The target was a HIT domain-containing protein from Chloroflexota. Its binding site lay mostly on loops, comprising an asparagine-rich stretch with a leucine and a tryptophan, a second stretch with a methionine beside polar residues, and a charged arginine and aspartate.

Target sequence: MDDPQSCIFCEIISDKSPAKFHYRSEDFVVFENNLNWLPTQLLIVPSNHLTQYELWNYGELLSKMGKCANDLGKKLCPNGYRILSNFGSDGMQSQPHAHLHLLGGRALGMYID

The binder was a 73-residue minibinder that met this site with two helices and a C-terminal loop.

Starting sequence: NAGLSGAERARRRKALRDFILLSQIARRDYRREIRYLRRQGASLAEFRLATKHYLERMASIISIYAKGEMFNV

Predicted starting complex, target first:
């Protein structure tokens, strides 16, 4: 059971913690990951504290977030990019607040193994 | 440890677990990339770039953990 009161993404969205935003709306935001392994490494995050499973059942919101991630990917990573979400411990999900990743700016290698 | 809340202790345990796992994954990914480059007959410059990216990835992982921050994966 996640706890929105101890969620760093909620703190960022409410401006209680700093982040570098690339997009903001009432529905979702895009900001830079604190990991900087890649030239483009962004988090696309619903403004409400949803689980990953809840987000992926909200097709309208997910579609808006996906379109935004794709638009940013085309702009920032003209040679290609990866959009993904991690689910659960086997997927290495580290934050219970739902999010997509936009990764790019160099060759990304194999997506598994 | 005296005075830390249960929530704060849980957060620190998760951060340590993530640090260990992300470090292991970074090393595994690096070994796989080197094997791939070797099979392709890659140039020395390509090997050096792969190593540079690995070191940058490890530095990021170490920095986040050392600052007491949570990883966002």

All structures and binding outcomes described here were predicted by computer, and none was measured. Each mutant was made from the working design, the best variant up to that point, and compared with it.

For V73S, the takeaway was that predicted binding deteriorated. The binder's terminal valine had rested against target M92 and S94, while its backbone hydrogen-bonded to target S94 and H99. The serine mutant could not be placed reliably, so a need for nonpolar contact here was only an inference.

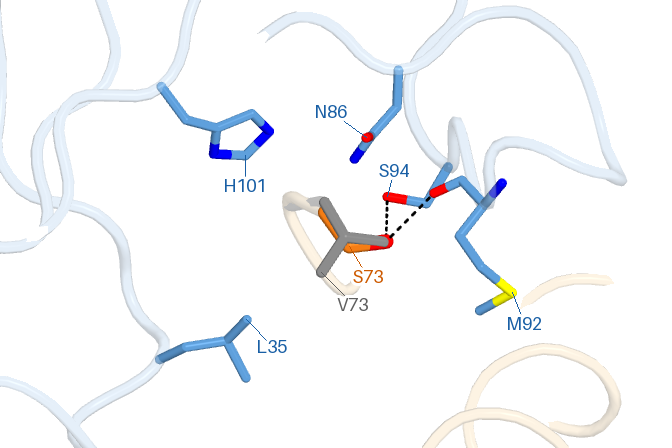
V73S, with the old side chain in gray, the new one in orange, and target L35, N86, M92, S94 and H101 in blue. In every panel, a dashed line is a polar contact in that particular model; a bond that most other predictions lack is treated as absent in the text.

With F71P, predicted binding improved. In the binder's loop, proline retained the packing against target L35 and the backbone hydrogen bond to target S94, though not that to Q95. Neighboring binder N72 gained contacts with target N34, and binder S60 with target W37. The rigid proline may have steadied the loop in a suitable shape. F71P was carried forward.

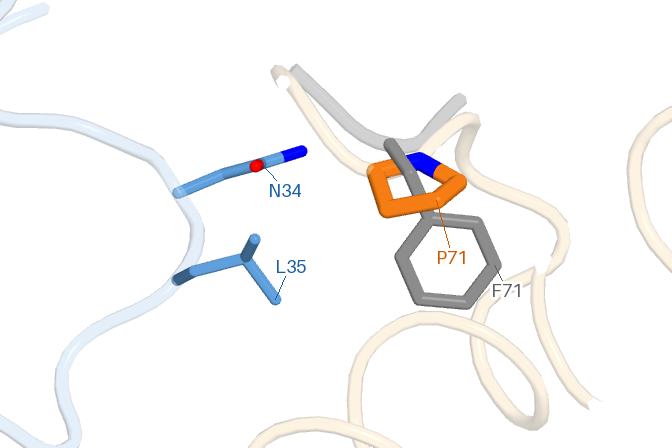
F71P beside target N34 and L35.

With L22P, modelled binding came out far weaker than for the working design. The leucine, in the binder's first helix, had lain against target M92, and the mutant had no dependable bound arrangement. Proline lacks the backbone hydrogen-bond donor that a helix needs and probably distorted this one.

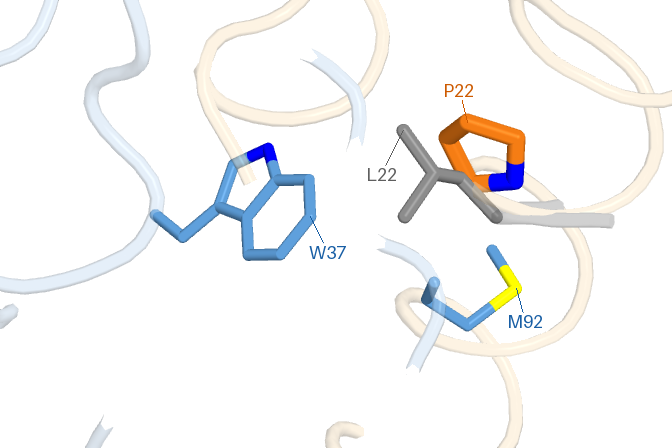
L22P near target W37 and M92.

According to the structural model, H53E decreased binding. The histidine in the binder's second helix had packed against target R106. Glutamate formed a salt bridge with that arginine, but binder E56 lost its own, and binder S60 lost its hydrogen bond to the backbone of target N36. The new charge appeared to displace an existing interaction instead of adding to it.

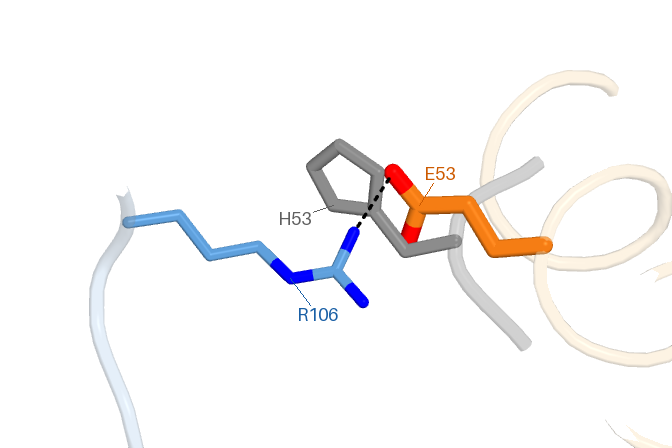
H53E beside target R106.

The predicted result of E56D was weaker binding. Glutamate had reached from the binder's second helix to form a salt bridge with target R106, whereas aspartate made no lasting contact with the target. Because the charge was unchanged, the shorter side chain or aspartate's poorer suitability for helices was the likelier cause.

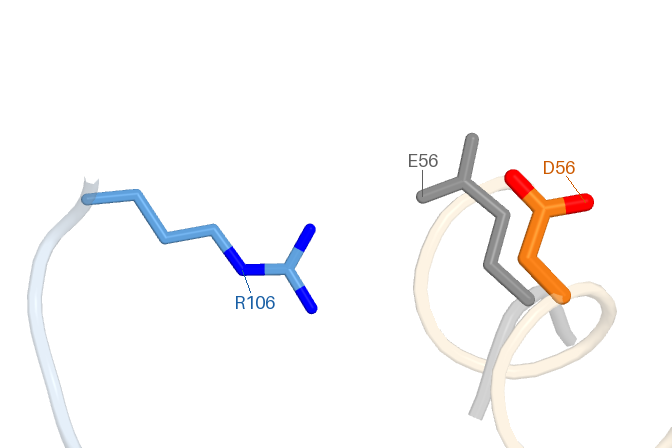
E56D beside target R106.

With D18F, predicted binding improved greatly. Aspartate in the binder's first helix had only grazed target M92 and S94, whereas phenylalanine packed against M92, Q93 and S94. Binder K14 also gained a hydrogen bond to the backbone of target S94, although binder V73 lost contact with target M92. An aromatic ring probably covered the methionine loop better than a small, charged group could. D18F joined F71P in the working design.

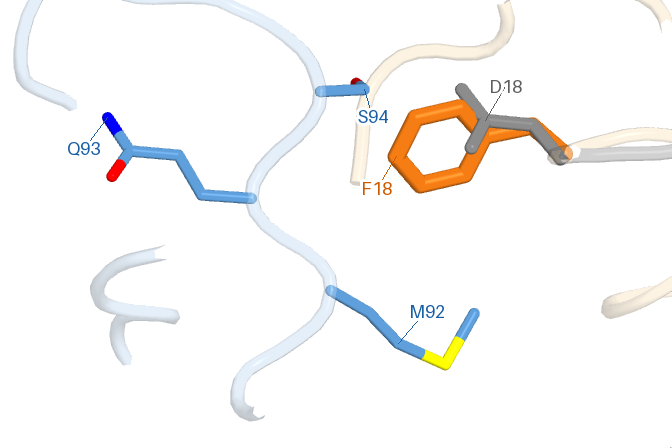
D18F with target M92, Q93 and S94.

With I64V, computed binding came out stronger than for the working design. Isoleucine in the binder's second helix had packed against target N34, and valine met both N34 and L35. Being one carbon smaller, it may have seated more easily against this loop while remaining nonpolar. I64V was also carried forward.

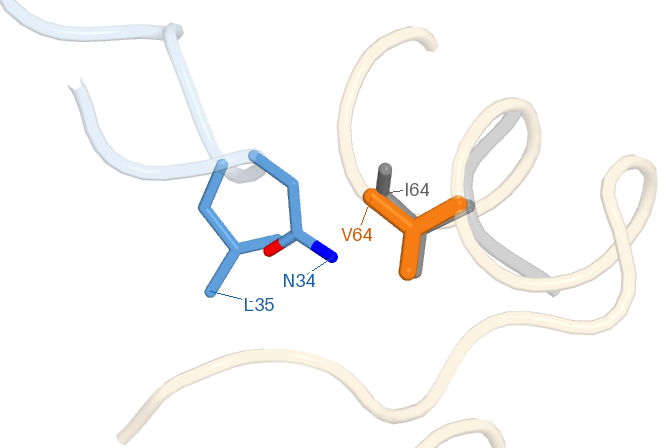
I64V beside target N34 and L35.

In the model, S60L sharply decreased binding. Serine in the binder's second helix had hydrogen-bonded to target N36, including its backbone, and touched target W37. Leucine packed against target L35, N36 and W37 but could not form those bonds. The added nonpolar contact apparently did not compensate for losing a small, polar side chain.

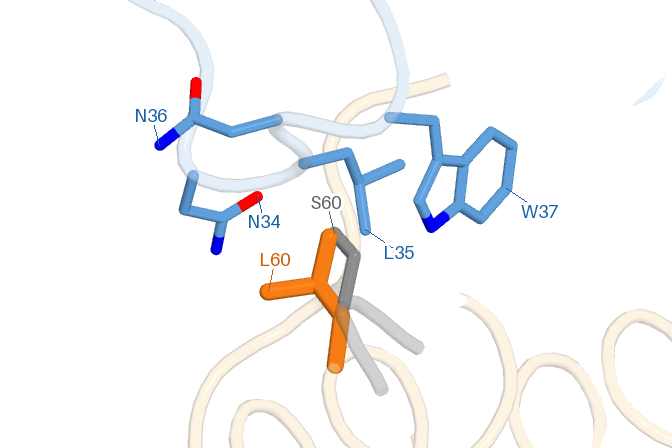
S60L with target N34, L35, N36 and W37.

The takeaway for N72G was a decline in predicted binding. Asparagine in the binder's loop had packed against target F9 and L43 and hydrogen-bonded to target N34 and Q95. Glycine kept only the bonds from its backbone to target N33 and N34. The missing side-chain contacts, perhaps with a looser loop, plausibly explained the decline.

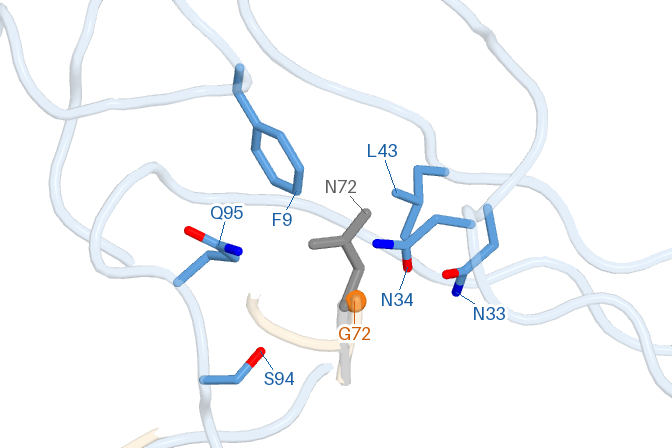
N72G among target F9, N33, N34, L43 and Q95.

With E56M, predicted binding held steady. Methionine merely brushed target W37 and R106, and the salt bridge was gone. Set beside E56D, this suggested that the bridge was dispensable if the side chain was long and suited to a helix. The working design kept E56.

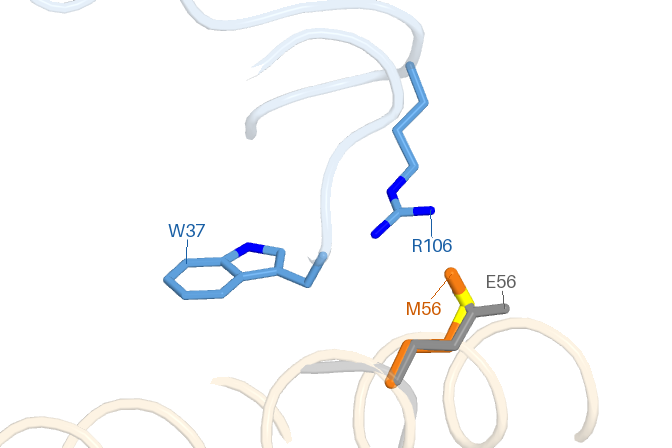
E56M near target W37 and R106.

With I25L, modelled binding came out about equal to that of the working design. Both residues packed from the binder's first helix against target M92, consistent with a nonpolar contact that tolerated either branching pattern. The change was not retained.

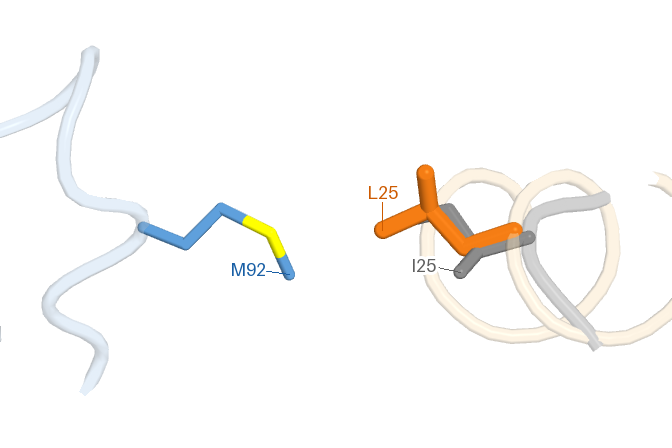
I25L beside target M92.

According to the model, E46A left binding essentially unaffected. Neither residue at this position in the binder's second helix made a persistent contact with the target, so removing the charge had little to disturb. The working design kept E46.

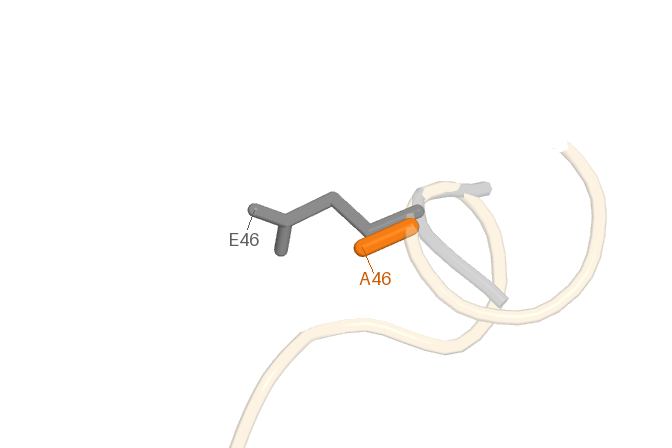
E46A, with no target residue close enough to be drawn.

For V64F, the prediction was a large loss of binding. Phenylalanine still packed against target N34 and L35, but binder S60, a helical turn away, lost its hydrogen bonds to target N36 and bonded to W37 instead. The bulky ring may have shifted the helix against the target loop.

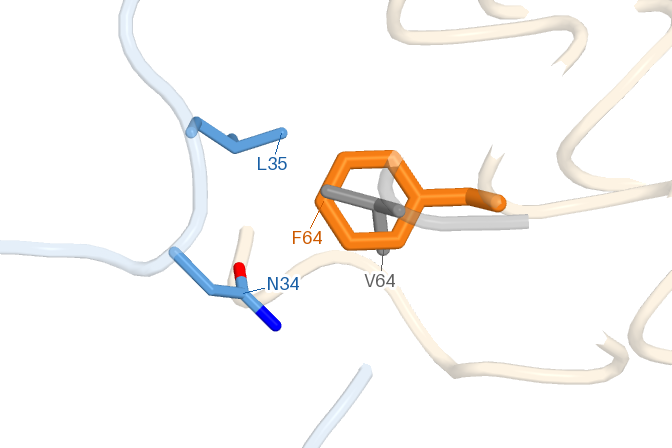
V64F beside target N34 and L35.

With R57W, predicted binding weakened. Both side chains lay against target W37 from the binder's second helix, so the local contacts did not explain the result. Farther away, binder K14 lost its hydrogen bond to the backbone of target S94, which could have reflected a shift in how the binder sat.

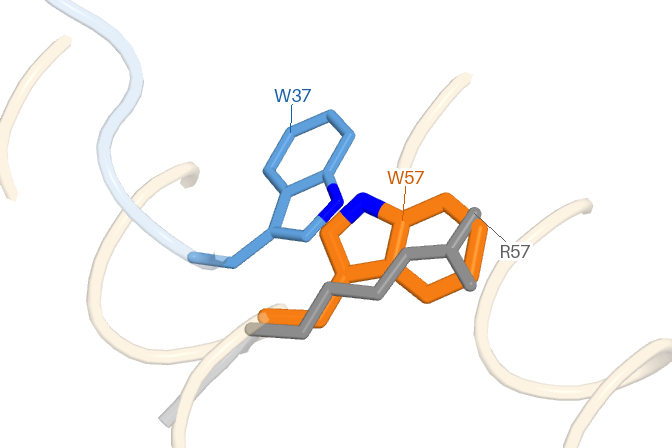
R57W beside target W37.

With N72S, computed binding came out level with that of the working design. Serine kept the packing against target F9, the hydrogen bond to target Q95 and the backbone bonds, while giving up target L43 and the side-chain bond to N34. Comparison with glycine suggested that a small polar side chain was sufficient here. The binder retained N72.

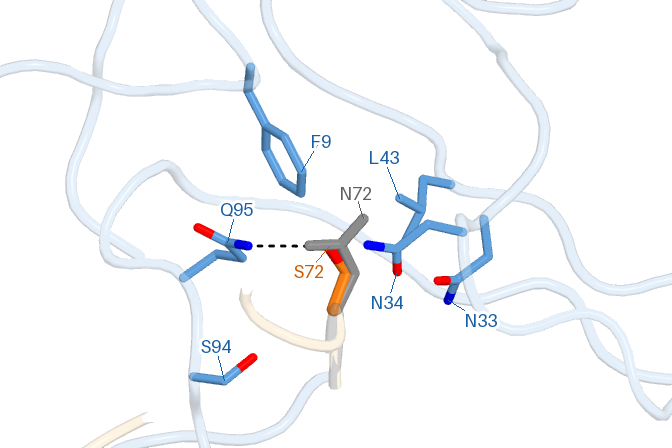
N72S among target F9, N33, N34, L43 and Q95.

The model indicated that V73R decreased binding. Arginine preserved the terminal backbone's hydrogen bonds to target S94 and H99, but packed against target M92 in place of S94. That exchange did not clearly account for the loss, although together with V73S it suggested a preference for a compact, nonpolar residue.

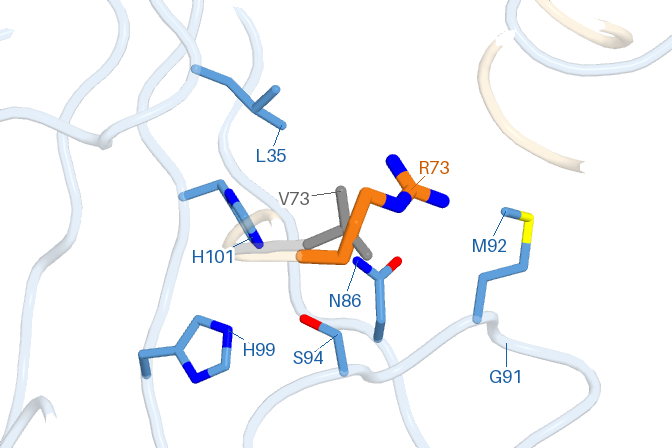
V73R among target L35, M92, S94, H99 and H101.

The takeaway for V64H was that predicted binding deteriorated severely. Histidine kept contact with target N34 and hydrogen-bonded to its backbone, but no longer packed against L35. As with phenylalanine, binder S60 lost its hydrogen bonds to target N36, supporting the inference that position 64 had little room for a ring.

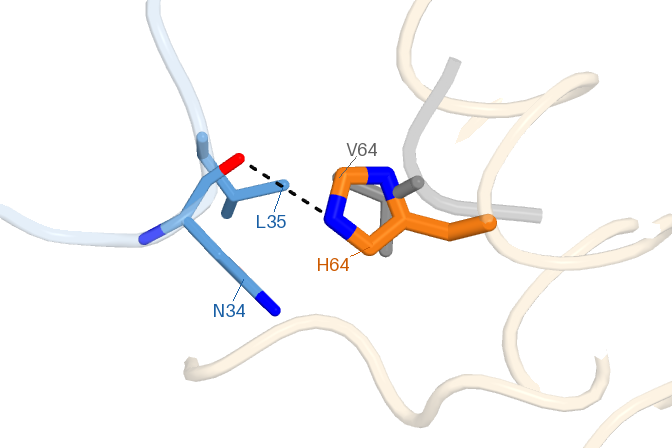
V64H beside target N34 and L35.

With A15R, predicted binding stayed about the same. Neither alanine nor arginine engaged the target consistently from this position in the binder's first helix, so the added charge apparently found no partner. The change was not kept.

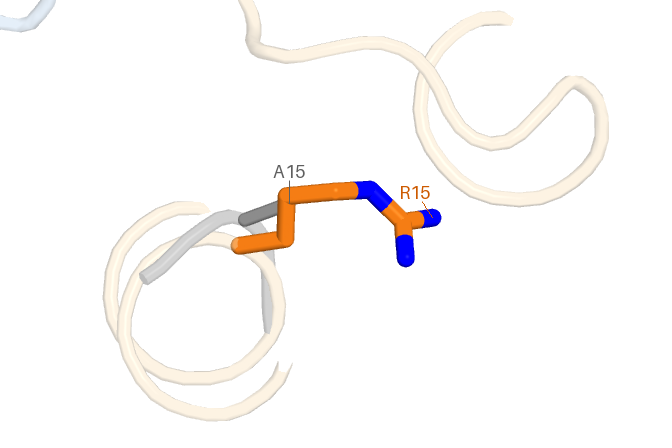
A15R, with no target residue near enough to be shown.

The best design overall was D18F+I64V+F71P, which was predicted to bind far better than the starting design and had a confidently modelled interface.

Final sequence: NAGLSGAERARRRKALRFFILLSQIARRDYRREIRYLRRQGASLAEFRLATKHYLERMASIISVYAKGEMPNV

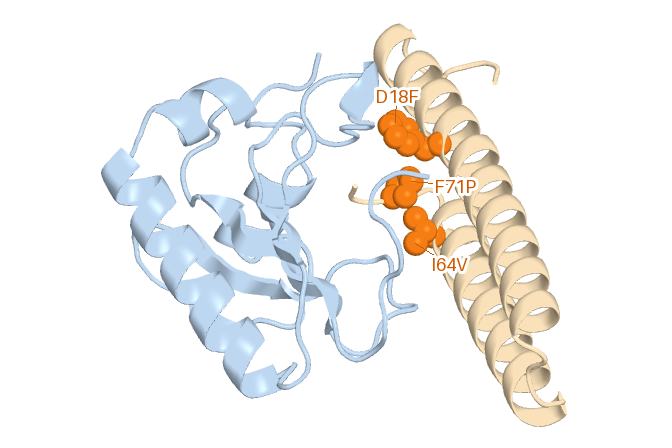
The final complex, with the target in pale blue, the binder in pale orange and the side chains that differed from the start as orange spheres.

Taken together, the predictions favored nonpolar cover for the target's M92 loop, supplied by phenylalanine at binder position 18, leucine at 21, and isoleucine or leucine at 25. Against the target loop from N34 to W37, they favored small side chains, namely a hydrogen-bonding serine at binder position 60 and valine at 64. In the binder's terminal loop, whose backbone bonded to both target loops, they favored proline at 71, asparagine or serine at 72, and valine at 73. Near target R106, histidine was preferred at binder position 53, and either glutamate or methionine served at 56. Binder R28 and R32 formed salt bridges with target D113 but were not varied, while binder positions 15 and 46 tolerated the changes tried.

The predictions weighed most heavily against proline at binder position 22, leucine at 60 and a ring at 64. They also disfavored glutamate at 53, aspartate at 56, tryptophan at 57, glycine at 72, and serine or arginine at 73.